Interviewer: The target is a DUF3848 domain-containing protein: MGEDEIVRLFNAKIKLERKQYRKRVLQLEPEKIYQRAYQINCRENIAETLLEKSSEMKTDVLRCLLVLPNVIQFFYARWMGKGDSFQLELENSMDTGIKEIGLLLEQEETEAA

The starting minibinder is: FTPRDAEIVKAFVRKTIQALKDGDLDRVVELTDEFGNLVEPETFLEVMDEEIDFPEAFRQVFS

Predicted complex (target, then binder):
Amino acid sequence: MGEDEIVRLFNAKIKLERKQYRKRVLQLEPEKIYQRAYQINCRENIAETLLEKSSEMKTDVLRCLLVLPNVIQFFYARWMGKGDSFQLELENSMDTGIKEIGLLLEQEETEAA
Amino acid sequence: FTPRDAEIVKAFVRKTIQALKDGDLDRVVELTDEFGNLVEPETFLEVMDEEIDFPEAFRQVFS
Repeated sequence: MGEDEIVRLFNAKIKLERKQYRKRVLQLEPEKIYQRAYQINCRENIAETLLEKSSEMKTDVLRCLLVLPNVIQFFYARWMGKGDSFQLELENSMDTGIKEIGLLLEQEETEAA
Repeated sequence: FTPRDAEIVKAFVRKTIQALKDGDLDRVVELTDEFGNLVEPETFLEVMDEEIDFPEAFRQVFS
């Protein structure tokens, strides 16, 4: 069926983009790969999400996405352009940890007293 | 990006639109494979943002 064929094609494109990025990353010096950990993880999550959602997406949307040179990059850029909400969530998590350490230090001081 | 990078991205978009219009779906994967190694993923988006009329490209897919 035409709808199943478009989904199959879309999934093949996503898998190819994922493989191409992986190849590029693996050619980098180990330190450079390490520096890309966040980007690698985001791109993998985007690829998995696209593969999960593709059968539920409208055919017209899939056809438009197929025009994009790199669909994973398109969604990665959108994620990064949202005002960096992941960075804010990470900072909040770190702030919580810093606060917890502070509370532990206060508890230690109280017990020593 | 360079003018060469822009020409690569424009060629990809044009050829992919034609392949979709022709119903040549395997060609779309071939184009992705062929062009995916020619520039960085970030360069594709930069050129698309600067040089490509996204709404027009999408409209051509349906014409």

All structures and binding effects here are predicted, not measured.

Binder F62, in helix 4, rests against target D60 and C64. Is F62L worth making?

Designer: Probably, yes. A gain in binding is predicted, making this the current lead. Leucine keeps both partners, and binder V61 now reaches target C64. The smaller side chain may let the helix settle closer.

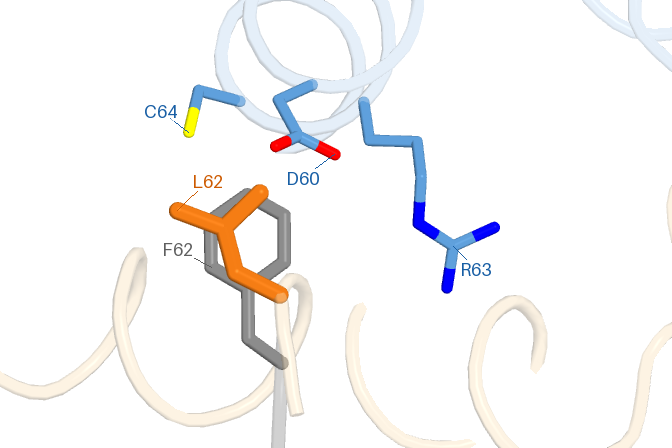
F62L beside target D60, R63 and C64, with the old side chain gray, the new one orange and target residues blue. These views use one predicted model apiece and draw its polar contacts as dashes; the text follows the consensus of the predictions, so the two can differ.

Interviewer: Binder L20, in helix 1, sits against target L66. Is the effect of L20R on affinity positive, negative or null?

Designer: Strongly negative in the prediction, so leucine stays. No reliable bound arrangement emerges. A charge probably suits this hydrophobic contact poorly.

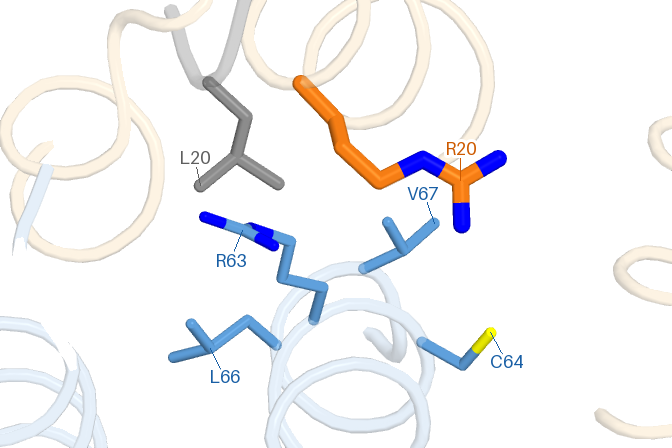
L20R near target R63, C64, L66 and V67.

Interviewer: V9W/L20W changes that leucine and binder V9, which grazes target P69 from helix 1. Does it weaken or strengthen binding?

Designer: It weakens predicted binding and is dropped. Binder W9 meets target P69, W20 spans target M1, R63 and L66, and T16 reaches target V67. However, binder I17 loses target V67, and V61 loses target C64. The bulky rings may displace their neighbors.

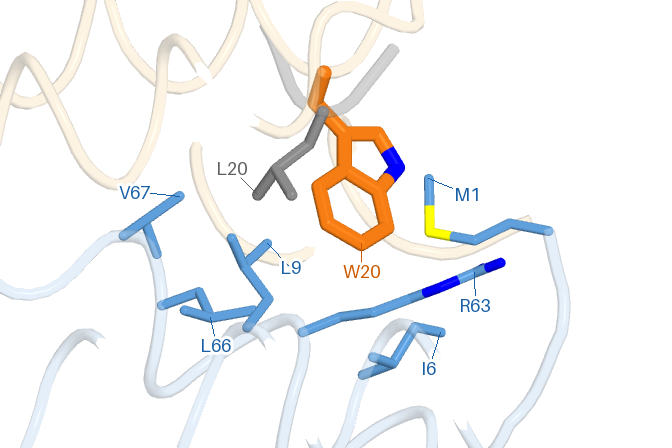
L20W among target M1, I6, L9, R63, L66 and V67.

Interviewer: Binder V28, in helix 2, contacts target L9. How does V28E affect the favorability of binding?

Designer: It is predicted to drop sharply, so valine stays. The complex cannot be modelled with confidence, plausibly because burying a carboxylate against leucine is costly.

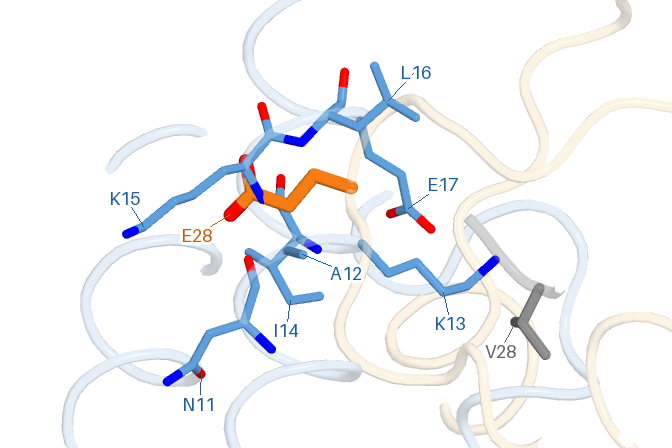
V28E overlaid on the earlier design's pose, with target residues N11 through E17.

Interviewer: Binder L20 touches target L66, and F58, in helix 4, touches target C64. Is L20D/F58D worthwhile?

Designer: Probably not; binding is predicted to fall steeply, and the current lead stands. This candidate has no dependable placement. Both mutations put charge at nonpolar contacts, and either could be responsible.

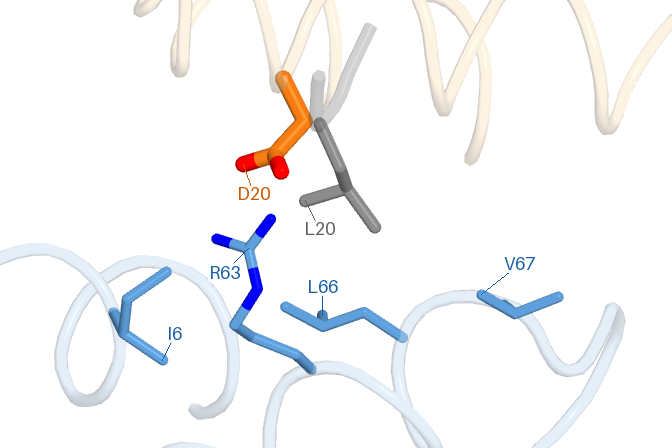
L20D overlaid on the earlier design's pose, near target I6, R63, L66 and V67.

Interviewer: Binder F35, in helix 2, has no consistent target contact. Is F35V positive, negative or null for affinity?

Designer: Positive, with a large predicted gain, so it joins the current lead. Valine only brushes target P69, and binder V61 loses a backbone hydrogen bond to target R63. Those contacts don't explain the gain. Perhaps removing the ring helps the binder's helices fit together.

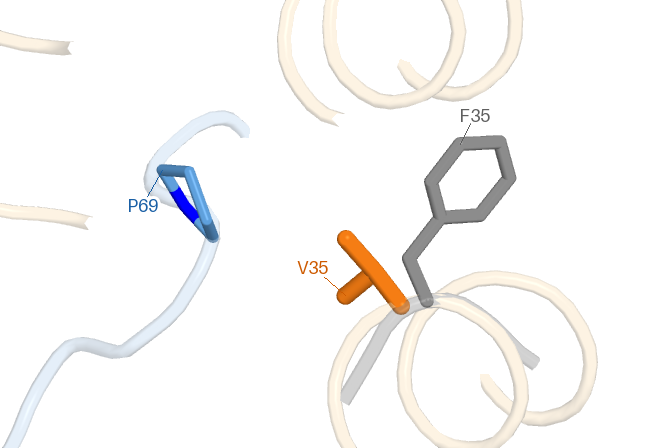
F35V beside target P69.

Interviewer: Binder L20 meets target L66, while E42, in helix 3, skims target R36, Q39, R43 and Q73. Does L20I/E42R weaken or strengthen binding?

Designer: It weakens modelled binding, so neither is kept. Isoleucine retains target L66, while arginine only grazes target Q73. Repulsion from the target's arginines is plausible, though isoleucine's different branching could also matter.

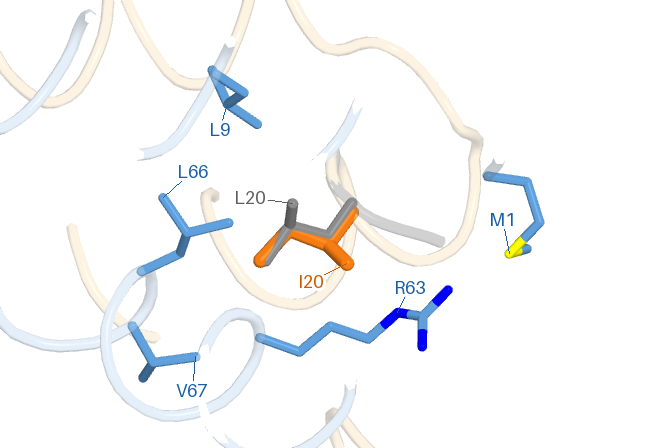
L20I near target M1, L9, R63, L66 and V67.

Interviewer: Binder L25, in helix 2, contacts target M1, E5 and L9, and L45, in helix 3, contacts target A77. How does L25A/L45Q affect the favorability of binding?

Designer: It goes up in the prediction, and both enter the current lead. Alanine keeps only target L9, while glutamine touches target Q73 as well as A77. An amide may suit that partly polar patch, but neither mutation can be credited alone.

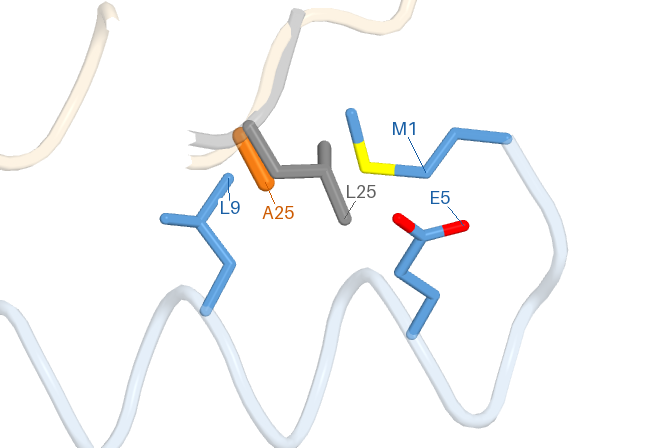
L25A beside target M1, E5 and L9.

Interviewer: Binder V29, in helix 2, lightly touches target L9, A12 and L16. Is V29L worth it?

Designer: Not for binding; no change is expected, so valine stays. Leucine lies more fully against target L9, A12 and K13, but extra contact here apparently adds little.

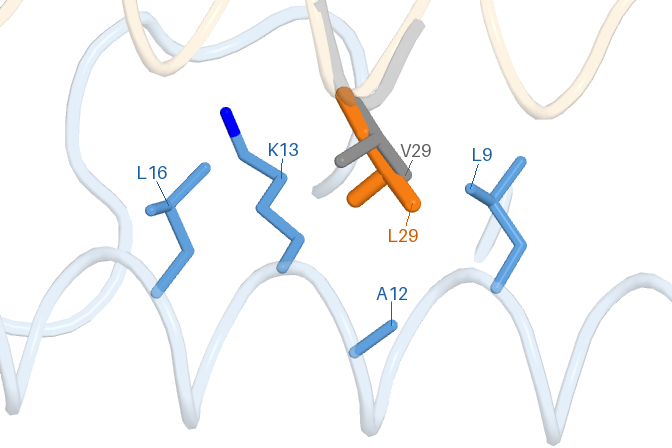
V29L with target L9, A12, K13 and L16.

Interviewer: Binder loop residue G23 grazes target M1, and M48, in helix 3, rests on target P69. Is G23M/M48N positive, negative or null?

Designer: Null for predicted affinity, and neither is kept. Binder M23 settles against target M1, N48 hardly reaches target P69, and Q45 loses target Q73. The changes may cancel, or each may matter little.

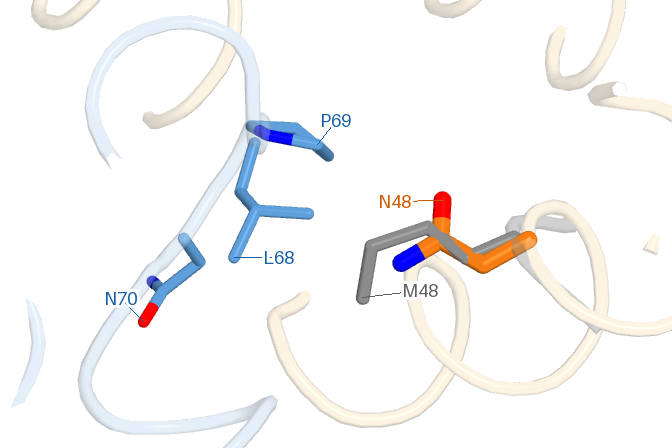
M48N near target L68, P69 and N70.

Interviewer: Binder I17, in helix 1, contacts target V67, and loop residue E40 brushes target R24. Does I17R/E40L weaken or strengthen binding?

Designer: It greatly weakens predicted binding and is set aside. Leucine lies along target R24 but cannot pair with its charge, and arginine scarcely reaches target V67. Binder F12, T16 and F58 move onto that valine as V13 leaves it, while binder Q45 and V61 lose target Q73 and C64, respectively. Either the disturbed hydrophobic patch or the lost acid could be to blame.

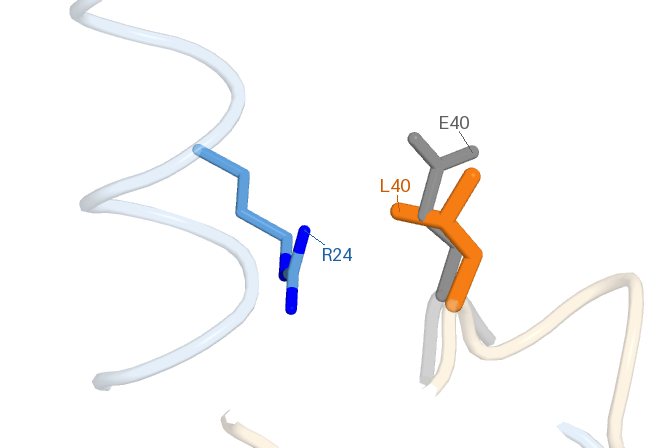
E40L beside target R24.

Interviewer: Binder I17 shares target V67 with V61, in helix 4, which also contacts target R63 and C64. How does I17V/V61D affect the favorability of binding?

Designer: It falls a long way in the prediction, so the current lead holds. Binder V17 keeps target V67, but D61 retains only a glancing contact with target R63, and Q45 loses target Q73. Charge at position 61 is the likelier cause, though it isn't isolated.

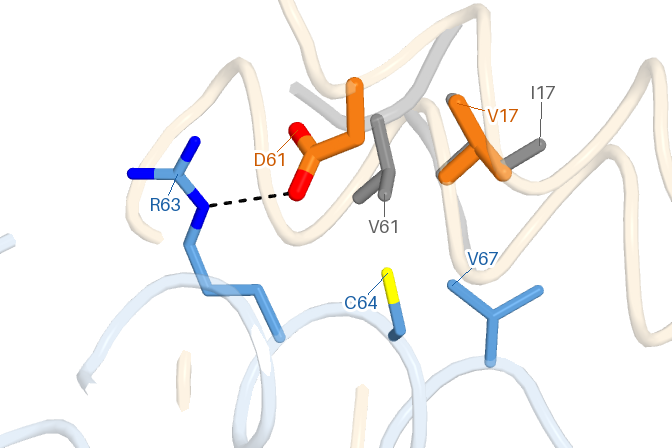
I17V/V61D around target R63, C64 and V67.

Interviewer: Binder F58 leans on target C64. Is F58Q worth making?

Designer: Not for binding; no change is expected, and phenylalanine stays. Glutamine keeps that contact, binder F54 gains target V67, and Q45 loses target Q73. The ring appears dispensable.

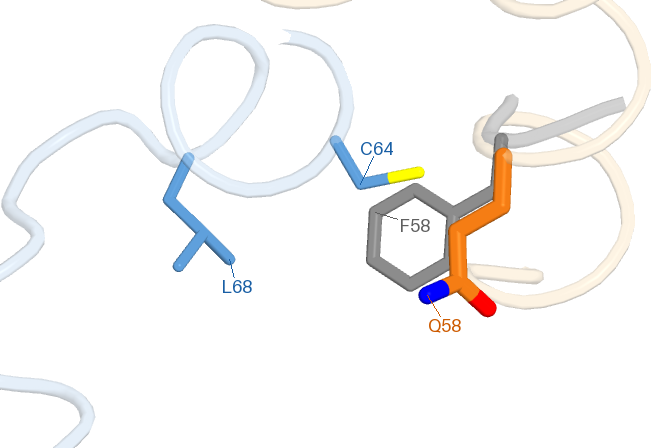
F58Q near target C64 and L68.

Interviewer: Binder F44, in helix 3, lies against target loop residues P69 and N70. Is F44I positive, negative or null?

Designer: Positive for predicted affinity, so it joins the current lead. Isoleucine keeps both partners. Binder V13 shifts from target V67 to P69, E40 gains contact with target R24, and M48 reaches target F74. Less bulk may let the surrounding residues close in.

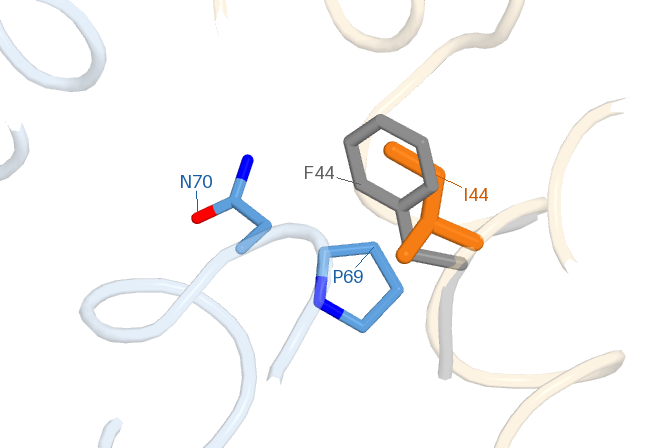
F44I beside target P69 and N70.

Interviewer: Binder F54, in helix 4, contacts target L68. Does F54L weaken or strengthen binding?

Designer: Neither; predicted binding is steady, so it isn't kept. Leucine holds target L68, joined by binder F58, but binder V9 and V13 lose target P69, and M48 loses target F74. Either hydrophobic side chain seems adequate.

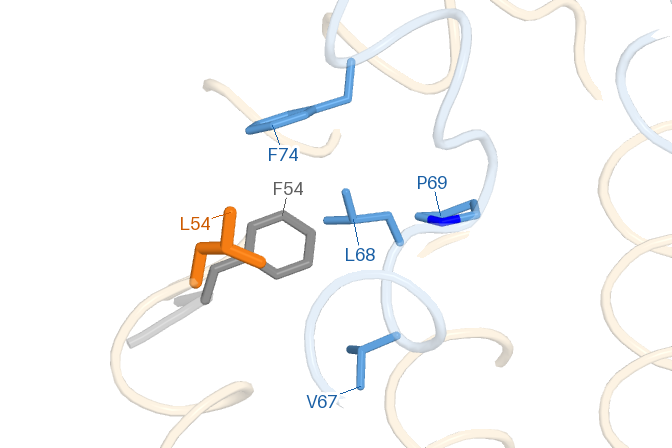
F54L with target V67, L68, P69 and F74.

Interviewer: Binder N37, in helix 2, makes a backbone hydrogen bond to target R24. How does N37R affect the favorability of binding?

Designer: It is predicted to be unaffected, and asparagine stays. The bond persists, probably because it doesn't depend on the binder's side chain.

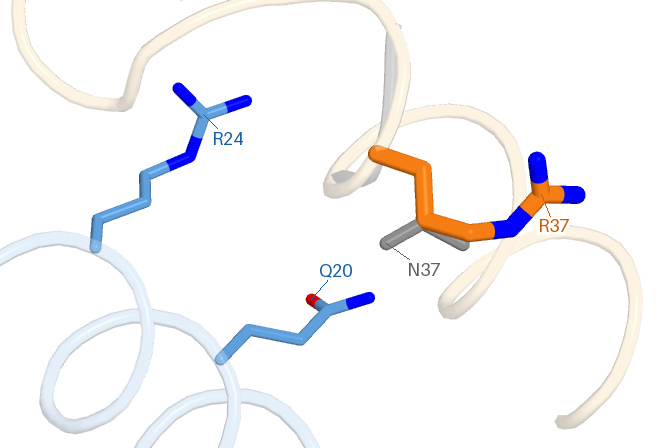
N37R near target Q20 and R24.

Interviewer: Binder V35 now rests on target P69, and F54 on target L68. Is V35I/F54L worthwhile?

Designer: Not for binding; no change is expected, so the current lead remains. Both contacts survive, and the other shifts match F54L alone, suggesting that position 35 tolerates isoleucine.

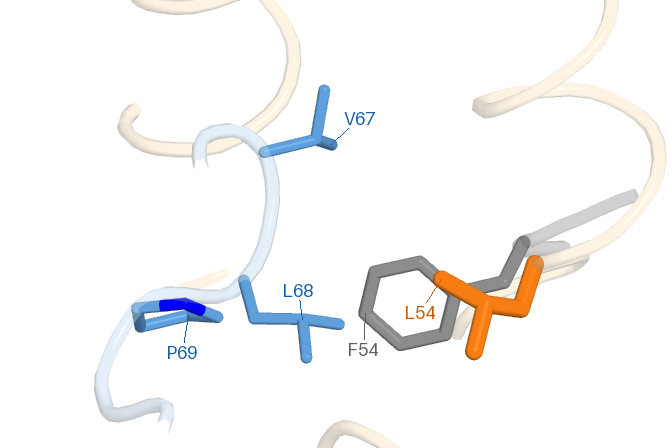
F54L beside target V67, L68 and P69.

Interviewer: Which candidate ranks highest overall?

Designer: The one carrying L25A/F35V/F44I/L45Q/F62L, with a confidently modelled interface and far better predicted binding than the start: FTPRDAEIVKAFVRKTIQALKDGDADRVVELTDEVGNLVEPETIQEVMDEEIDFPEAFRQVLS

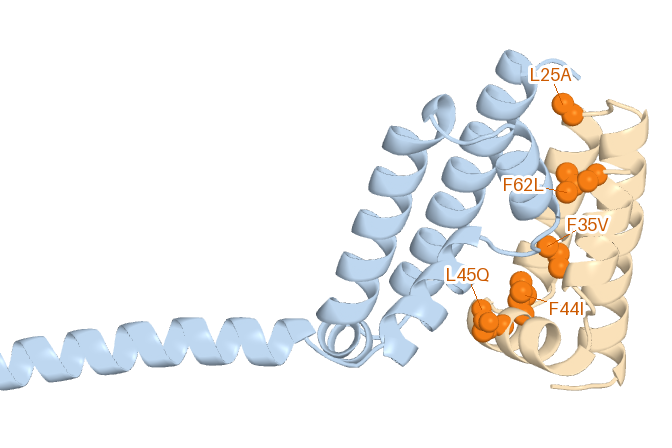
The final complex, with the target pale blue, the binder pale orange and side chains that differ from the start as orange spheres.

Interviewer: What does this target want from a binder?

Designer: The predictions favor hydrophobic cover for target C64 and L66 through P69, supplied by binder F12, I17, L20, F54 and V61. They prefer compact aliphatic side chains to phenylalanine at binder positions 35, 44 and 62. Binder V28 should stay nonpolar against target L9, and A25 and Q45 are favored as a pair.

Polar contacts complete the modelled interface, though their individual worth is untested. Binder T32 and D33 hydrogen-bond to target K13 and Q20, respectively, E40 pairs with target R24, and E42 with target R36 and R43.

The predictions argue most clearly against arginine at binder position 20 and glutamate at 28. Paired mutations also caution against charge at 17 or 61, tryptophans at 9 and 20, and replacing the acids at 40 and 42. Added contact alone, as at 29, need not improve predicted binding.